Student: The target is a lumazine-binding protein from Pseudomonadota, possibly a single domain of it: MEAERQAIEAVVRDYVEGMVRADATLLRGAFHPDSRIVGHFGPDLQWISPEAFIAGLQAKGPVVAEGEAPVWRLESLDLTGDTALAKVTDVYAGLDFTDYLSLLKIDGRWRIVHKLFHLHG

The starting nanobody is: EVQLVESGGGLVQPGGSLRLSCAASGFIFRLYAMSWVRQAPGKGLEWIGRIEFKGGTSYNPSLKSLVTISRDNSKNTLYLQMNSLRAEDTATYYCAKPNFFEALEDGDLDALDYWGQGTTVTVSS

The two are predicted to dock like this:
């Protein structure tokens, strides 16, 4: 239970670090390739694959300085067997988000299988 | 709601210069790549260029020496500077935005999901 919680938090950390640094290796490690990233970015509905997410982030480049830690917090984690729901708050490019992440343990590894996000006004 | 409002068009003599503006609202302008496109009377759409959120630019090679795209994120405004204007530059000029996560290729008009109503430039003696 505590080891599983720490493993899930590491995956969430890789997601946030990957996002702010536009790091494809971290993002591919955190997301299952068949996952979806869903939410409204202002007027723009997103319903995209991790590869589309990565491409869009890389087109923008890193949004934090080298060595700068991203601002994020795991607000809650509901772990049941090989499934988990994580609520995360994070900052991307000066914008505040709440993410609802669904995770599944697949072949001994936790992976994000869905990200539902809300951009705070 | 997304709004893109072009301005600065009008009548200009051959050889003249003109700066077009595009006022943006309803989205987080500073994080978006933005594009300029034009349409001459009776012709198809012609991609002019794009400016990335960090300021890098890409241009239609046939127009590169004539145009400069810039942005002022503090004013949510996109600009198109045009120099050495010719009669063939007579057109309606549009600014346009993509979806936030769209990976853009030069000349790809289909990736642009919202367009302004345009401003008309007439180059004539």
């Amino acid at each position: 239970m505590e080891a599983e919680r720490q493993a899930i938090e590491a995956v969430v950390r890789d997601y946030v670090e990957g996002m702010v640094r536009a790091d494809a290796t971290l993002l591919r490690g955190a997301f299952h390739p068949d996952s979806r990233i869903v939410g409204h970015f202002g007027p723009d509905l997103q319903w995209i694959s991790p590869e589309a997410f990565i491409a869009g982030l890389q087109a923008k480049g890193p949004v934090v300085a080298e060595g700068e830690a991203p601002v994020w917090r795991l607000e809650s984690l509901d772990l049941t067997g090989d499934t988990a729901l994580a609520k995360v708050t994070d900052v991307y490019a000066g914008l505040d988000f709440t993410d609802y992440l669904s995770l599944l343990k697949i072949d001994g590894r936790w992976r994000i299988v869905h990200k539902l996000f809300h951009l705070h006004g | 709601e997304v709004q893109l409002v072009e301005s600065g068009g009008g009548l200009v003599q051959p050889g003249g210069s003109l700066r077009l503006s595009c006022a943006a609202s309803g989205f987080i302008f500073r994080l978006y790549a933005m594009s300029w496109v034009r349409q001459a009377p009776g012709k198809g759409l012609e991609w002019i260029g794009r400016i990335e959120f960090k300021g890098g630019t890409s241009y239609n090679p046939s127009l590169k020496s004539l145009v400069t795209i810039s942005r002022d994120n503090s004013k949510n405004t996109l600009y198109l500077q045009m120099n050495s204007l010719r009669a063939e530059d007579t057109a309606t000029y549009y600014c346009a935005k993509p979806n936030f996560f769209e990976a853009l290729e030069d000349g790809d008009l289909d990736a642009l999901d919202y367009w302004g109503q345009g401003t008309t430039v007439t180059v004539s003696s």

Where do they meet?

Tutor: Numbering each chain sequentially, the target offers hydrophobic Phe41, Tyr92 and Leu95 on its strands, alongside polar Asp44 and Gln46, plus a helix bearing Leu57 and Lys60. All structures and binding effects here are computed, not measured.

Student: With the starting nanobody as the template, what about editing phenylalanine 101 to arginine?

Tutor: This CDR3 ring lies against target Gln46, Ile48, Phe53, Gly56 and Leu57. Predicted binding is far weaker. Arginine loses Gly56 and Leu57, and probably fills this largely hydrophobic patch less well than a broad ring.

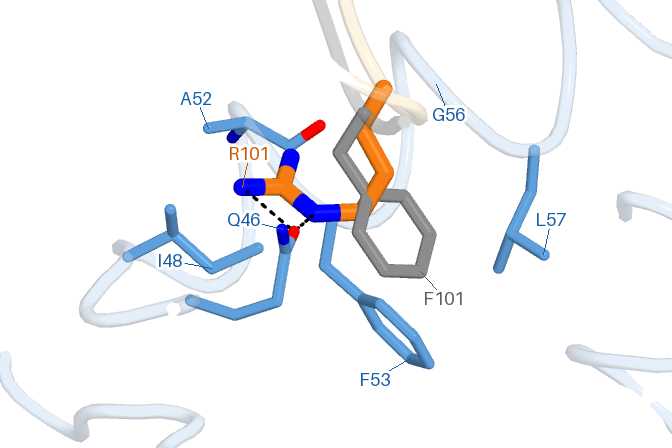
Phenylalanine 101 to arginine, with the old side chain gray, the new orange, and target residues including Ile48, Phe53 and Leu57 blue. The close-ups each come from a single predicted structure, whose polar contacts are dashed; the discussion ignores those that don't recur across predictions.

Student: And leucine 31 to isoleucine?

Tutor: In CDR1, Leu31 touches target Ala93 and Leu95, and its backbone hydrogen-bonds to Lys60. Predicted binding is about unchanged, so the template stays. Isoleucine keeps Leu95 and gains Phe41 but loses Ala93 and the bond, perhaps an even trade.

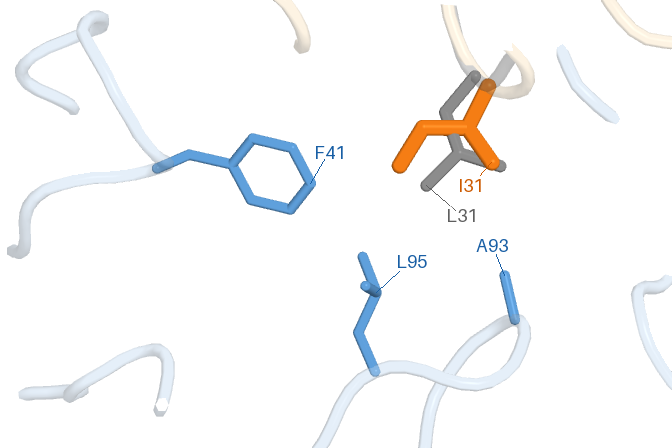
Leucine 31 to isoleucine beside target Phe41, Ala93 and Leu95.

Student: What does asparagine 99 to glycine do?

Tutor: Asn99, in CDR3, rests against target Asp44 and hydrogen-bonds to Gln46. The edit is expected to hurt. Glycine only grazes Asp44, and binder Phe100 loses its backbone bond to that residue, suggesting that a side chain here supports the loop.

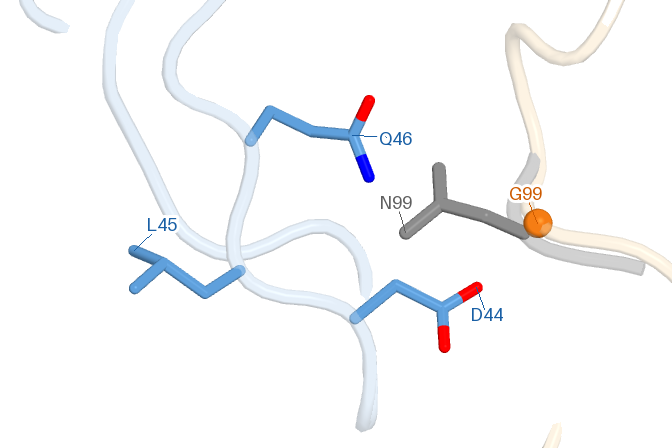
Asparagine 99 to glycine near target Asp44, Leu45 and Gln46.

Student: How about leucine 31 to aspartate?

Tutor: This replaces the leucine beside target Ala93 and Leu95, giving a far poorer predicted binder. The variant cannot be placed reliably, but burying a charge in hydrophobic surroundings is likely costly.

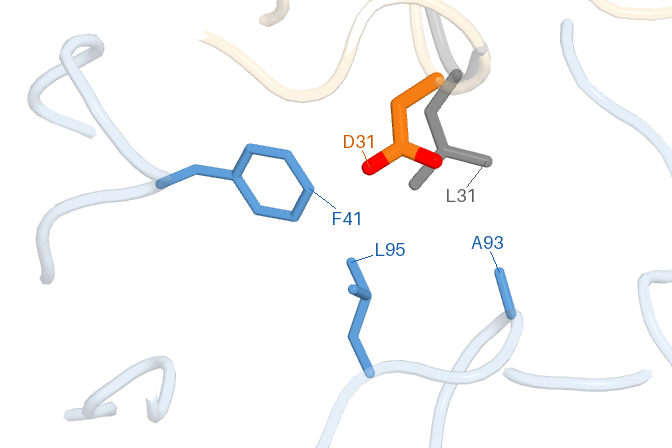
Leucine 31 to aspartate, overlaid on the template's pose, with target Phe41, Ala93 and Leu95.

Student: And phenylalanine 53 to glutamate with proline 98 to glutamate?

Tutor: The binder's Phe53, in CDR2, leans on target Lys60, while Pro98 in CDR3 brushes Asp44. The variant is predicted to bind far more weakly, and its position is uncertain. Losing the ring or adding negative charge near Asp44 could be responsible; the edits cannot be separated.

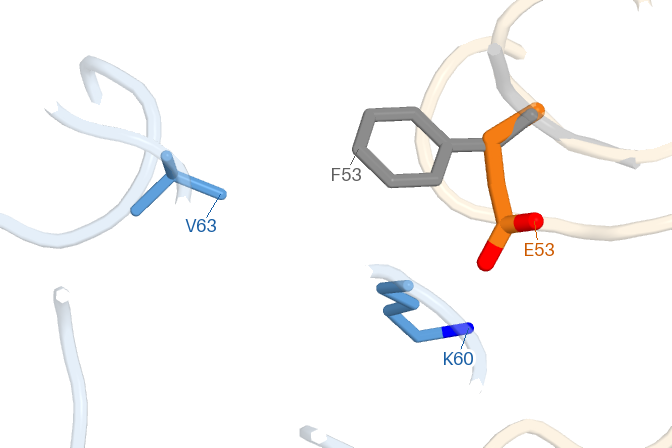
Phenylalanine 53 to glutamate, overlaid on the template's pose, with target Lys60 and Val63.

Student: What about phenylalanine 100 to proline with aspartate 113 to asparagine?

Tutor: Both are in CDR3. Phe100 contacts target Phe41 and Lys60, with backbone bonds to Asp44 and Lys60, while Asp113 sits near the similarly charged Asp44. Predicted binding is stronger, and this variant becomes the template.

Pro100 fits against Phe41, Asp44 and Gln46, keeping the Lys60 bond, and Asn113 hydrogen-bonds to Asp44. Binder Leu31 and Phe101 now reach Phe41, and binder Phe53 reaches Val63, though Asn99 loosens and Phe101 leaves Gln46. Relieved repulsion and a stiffer loop may both contribute.

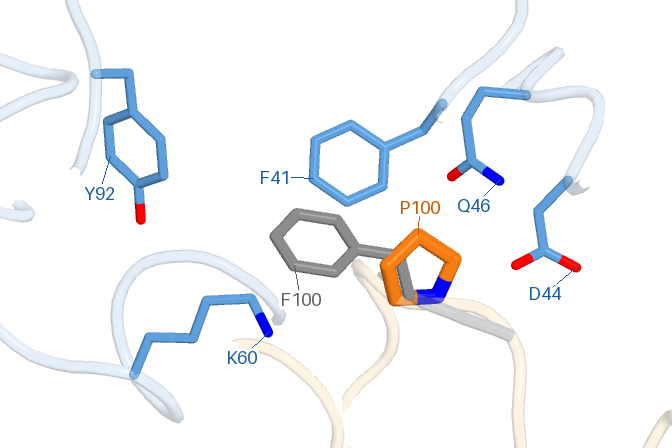
Phenylalanine 100 to proline among target Phe41, Asp44, Gln46, Lys60 and Tyr92.

Student: What happens with tyrosine 32 to phenylalanine?

Tutor: Tyr32, in CDR1, touches target Phe41 and Asp44 and hydrogen-bonds to the latter. The variant is inferior by the score. Phenylalanine retains only Phe41, and binder Phe53 slips off Val63. The hydroxyl's bond to Asp44 probably matters.

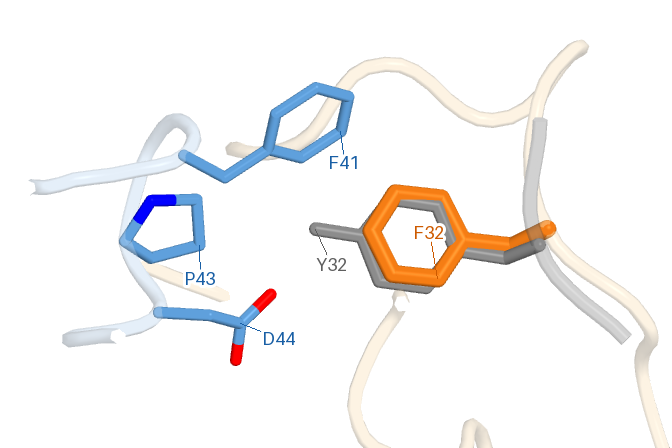
Tyrosine 32 to phenylalanine beside target Phe41, Pro43 and Asp44.

Student: And asparagine 99 to methionine?

Tutor: In this template, Asn99 only skims target Asp44 and Gln46. The edit is expected to help and is carried forward. Methionine settles against both residues. Taken with the glycine variant, this suggests that filling the space counts, even without a hydrogen bond.

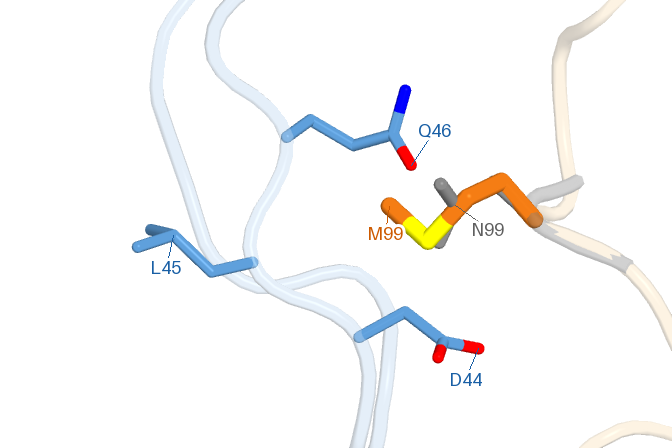
Asparagine 99 to methionine near target Asp44, Leu45 and Gln46.

Student: How does proline 100 to phenylalanine fare with alanine 103 to valine?

Tutor: Pro100 meets target Phe41, Asp44, Gln46 and Lys60; Ala103, also in CDR3, touches Ala55. This is a poorer predicted binder. Phenylalanine contacts Phe41, Lys60 and Tyr92 but gives up Asp44, Gln46 and the backbone bond, while valine still touches Ala55. That points toward position 100, although other contacts shift and valine may share the blame.

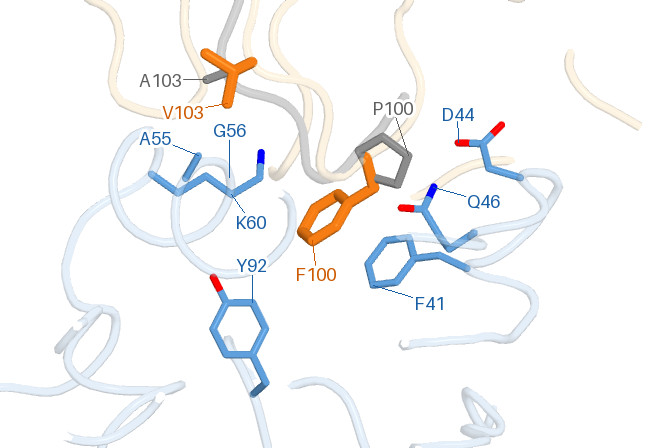
Proline 100 to phenylalanine and alanine 103 to valine, with target residues including Phe41, Asp44, Ala55 and Lys60.

Student: What about lysine 97 to asparagine?

Tutor: Lys97, in CDR3, forms a salt bridge with target Asp44. Predicted binding becomes much weaker. Asparagine has no stable contact, binder Met99 loses Gln46, and Ala103 loses Ala55. A short, neutral side chain presumably cannot replace the charge pair anchoring the loop.

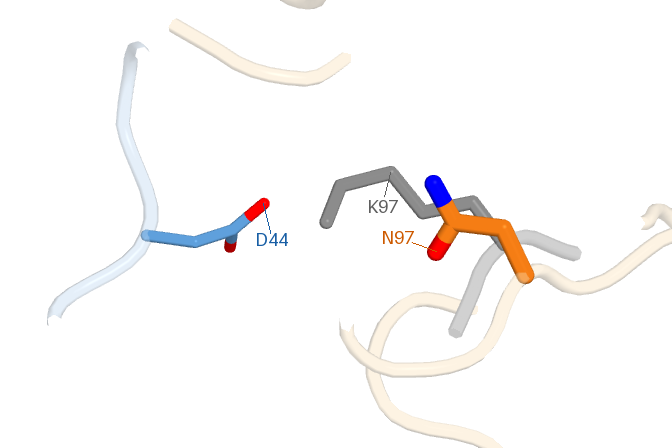
Lysine 97 to asparagine near target Asp44.

Student: And proline 100 to lysine?

Tutor: That removes the ring lying against target Phe41, Asp44 and Gln46, and is expected to hurt greatly. No dependable arrangement emerges. Lysine may loosen the loop or be repelled by target Lys60.

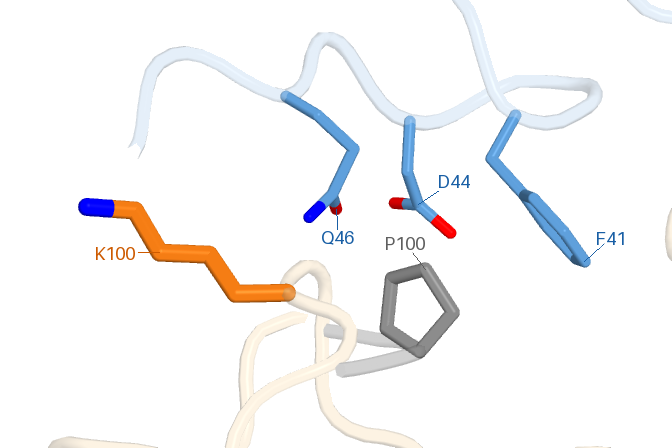
Proline 100 to lysine, overlaid on the template's pose, with target Phe41, Asp44 and Gln46.

Student: What does phenylalanine 101 to isoleucine do?

Tutor: Phe101 now contacts target Phe41, Gly56, Leu57, Lys60 and Tyr92. The variant is far inferior by the score. Isoleucine misses Tyr92, binder Pro100's backbone bond switches from Lys60 to Gln46, and Tyr32 no longer presses against Asp44. As with arginine, the ring's size and shape seem to be missed; hydrophobicity alone appears insufficient.

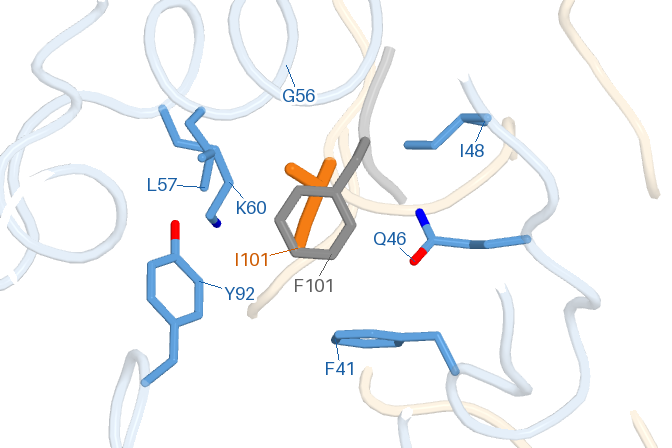
Phenylalanine 101 to isoleucine among target residues including Phe41, Leu57, Lys60 and Tyr92.

Student: How about glutamate 102 to alanine?

Tutor: This CDR3 glutamate lightly touches target Gly56 and Ala59. The variant is predicted to bind more weakly. Alanine just grazes Gly56, and binder Phe53 loses Val63. These small contact changes do not clearly explain the result.

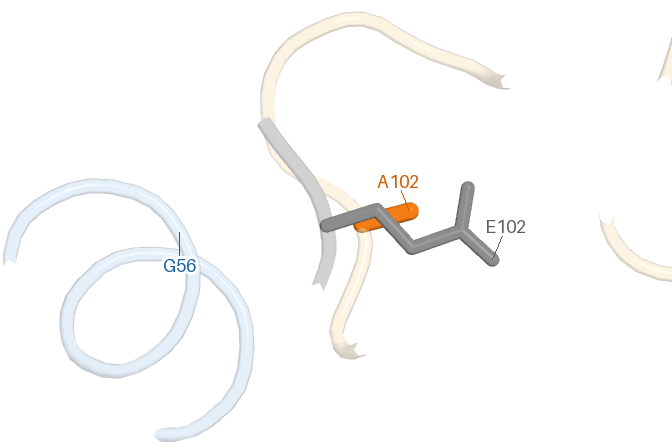
Glutamate 102 to alanine near target Gly56.

Student: And phenylalanine 27 to tryptophan with proline 98 to asparagine?

Tutor: Phe27, in CDR1, rests on target Pro43, and Pro98 brushes Asp44. Together the edits give a much poorer predicted binder. Tryptophan keeps Pro43, while asparagine makes no lasting contact. Binder Tyr32 gains a bond to Phe41's backbone, but CDR3 loses contacts with target Gln46, Tyr92 and Ala55. Pro98 may shape that loop, though neither edit is isolated.

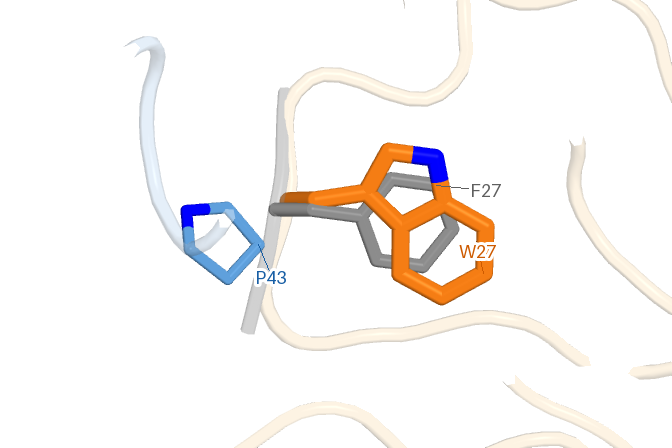
Phenylalanine 27 to tryptophan beside target Pro43.

Student: What about leucine 31 to isoleucine on the current template?

Tutor: Here Leu31 touches target Phe41 and Leu95, with its backbone bonded to Lys60. The variant is predicted to bind more tightly and becomes the template. Isoleucine makes the same contacts, so they do not explain the gain. It does keep the bond it loses in the starting design, suggesting that the edit's value depends on its surroundings.

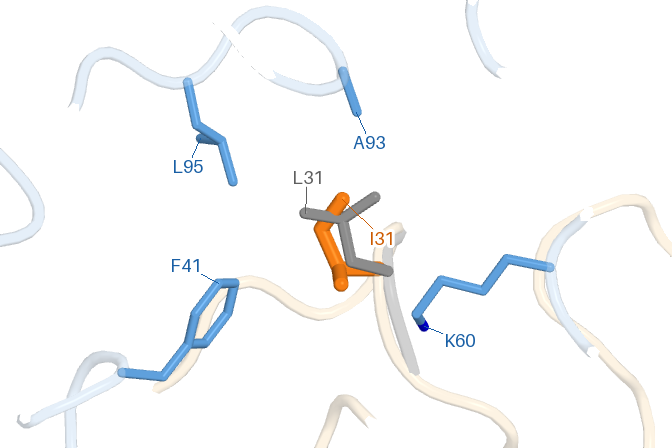
Leucine 31 to isoleucine with target Phe41, Lys60, Ala93 and Leu95.

Student: Which design is best overall?

Tutor: The one carrying Ile31, Met99, Pro100 and Asn113. It is a far better predicted binder than the start, with a confidently modelled interface: EVQLVESGGGLVQPGGSLRLSCAASGFIFRIYAMSWVRQAPGKGLEWIGRIEFKGGTSYNPSLKSLVTISRDNSKNTLYLQMNSLRAEDTATYYCAKPMPFEALEDGDLDALNYWGQGTTVTVSS

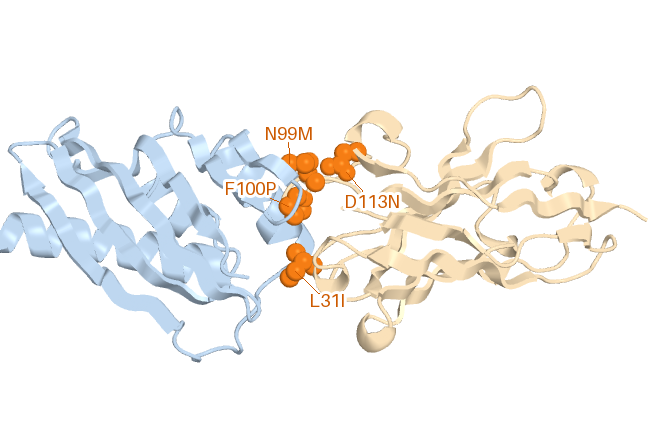
The final complex, with the target pale blue, the binder pale orange and side chains that differ from the start as orange spheres.

Student: So what does this target want from a binder?

Tutor: The predictions favor hydrophobic cover over target Phe41 and its neighbors, supplied by isoleucine at binder position 31, compact proline at 100 and an aromatic ring at 101. Around target Asp44, they favor a positive charge at 97, tyrosine's hydroxyl at 32 and a space-filling methionine at 99. A neutral hydrogen-bond partner at 113 fits that picture, though its evidence comes only alongside Pro100.

They also favor keeping binder Glu102 and, less certainly, Phe27, Phe53 and Pro98. They weigh against aspartate at 31, lysine at 100, arginine or isoleucine at 101, glycine at 99, and stripping Asp44 of its salt bridge or its bond to tyrosine.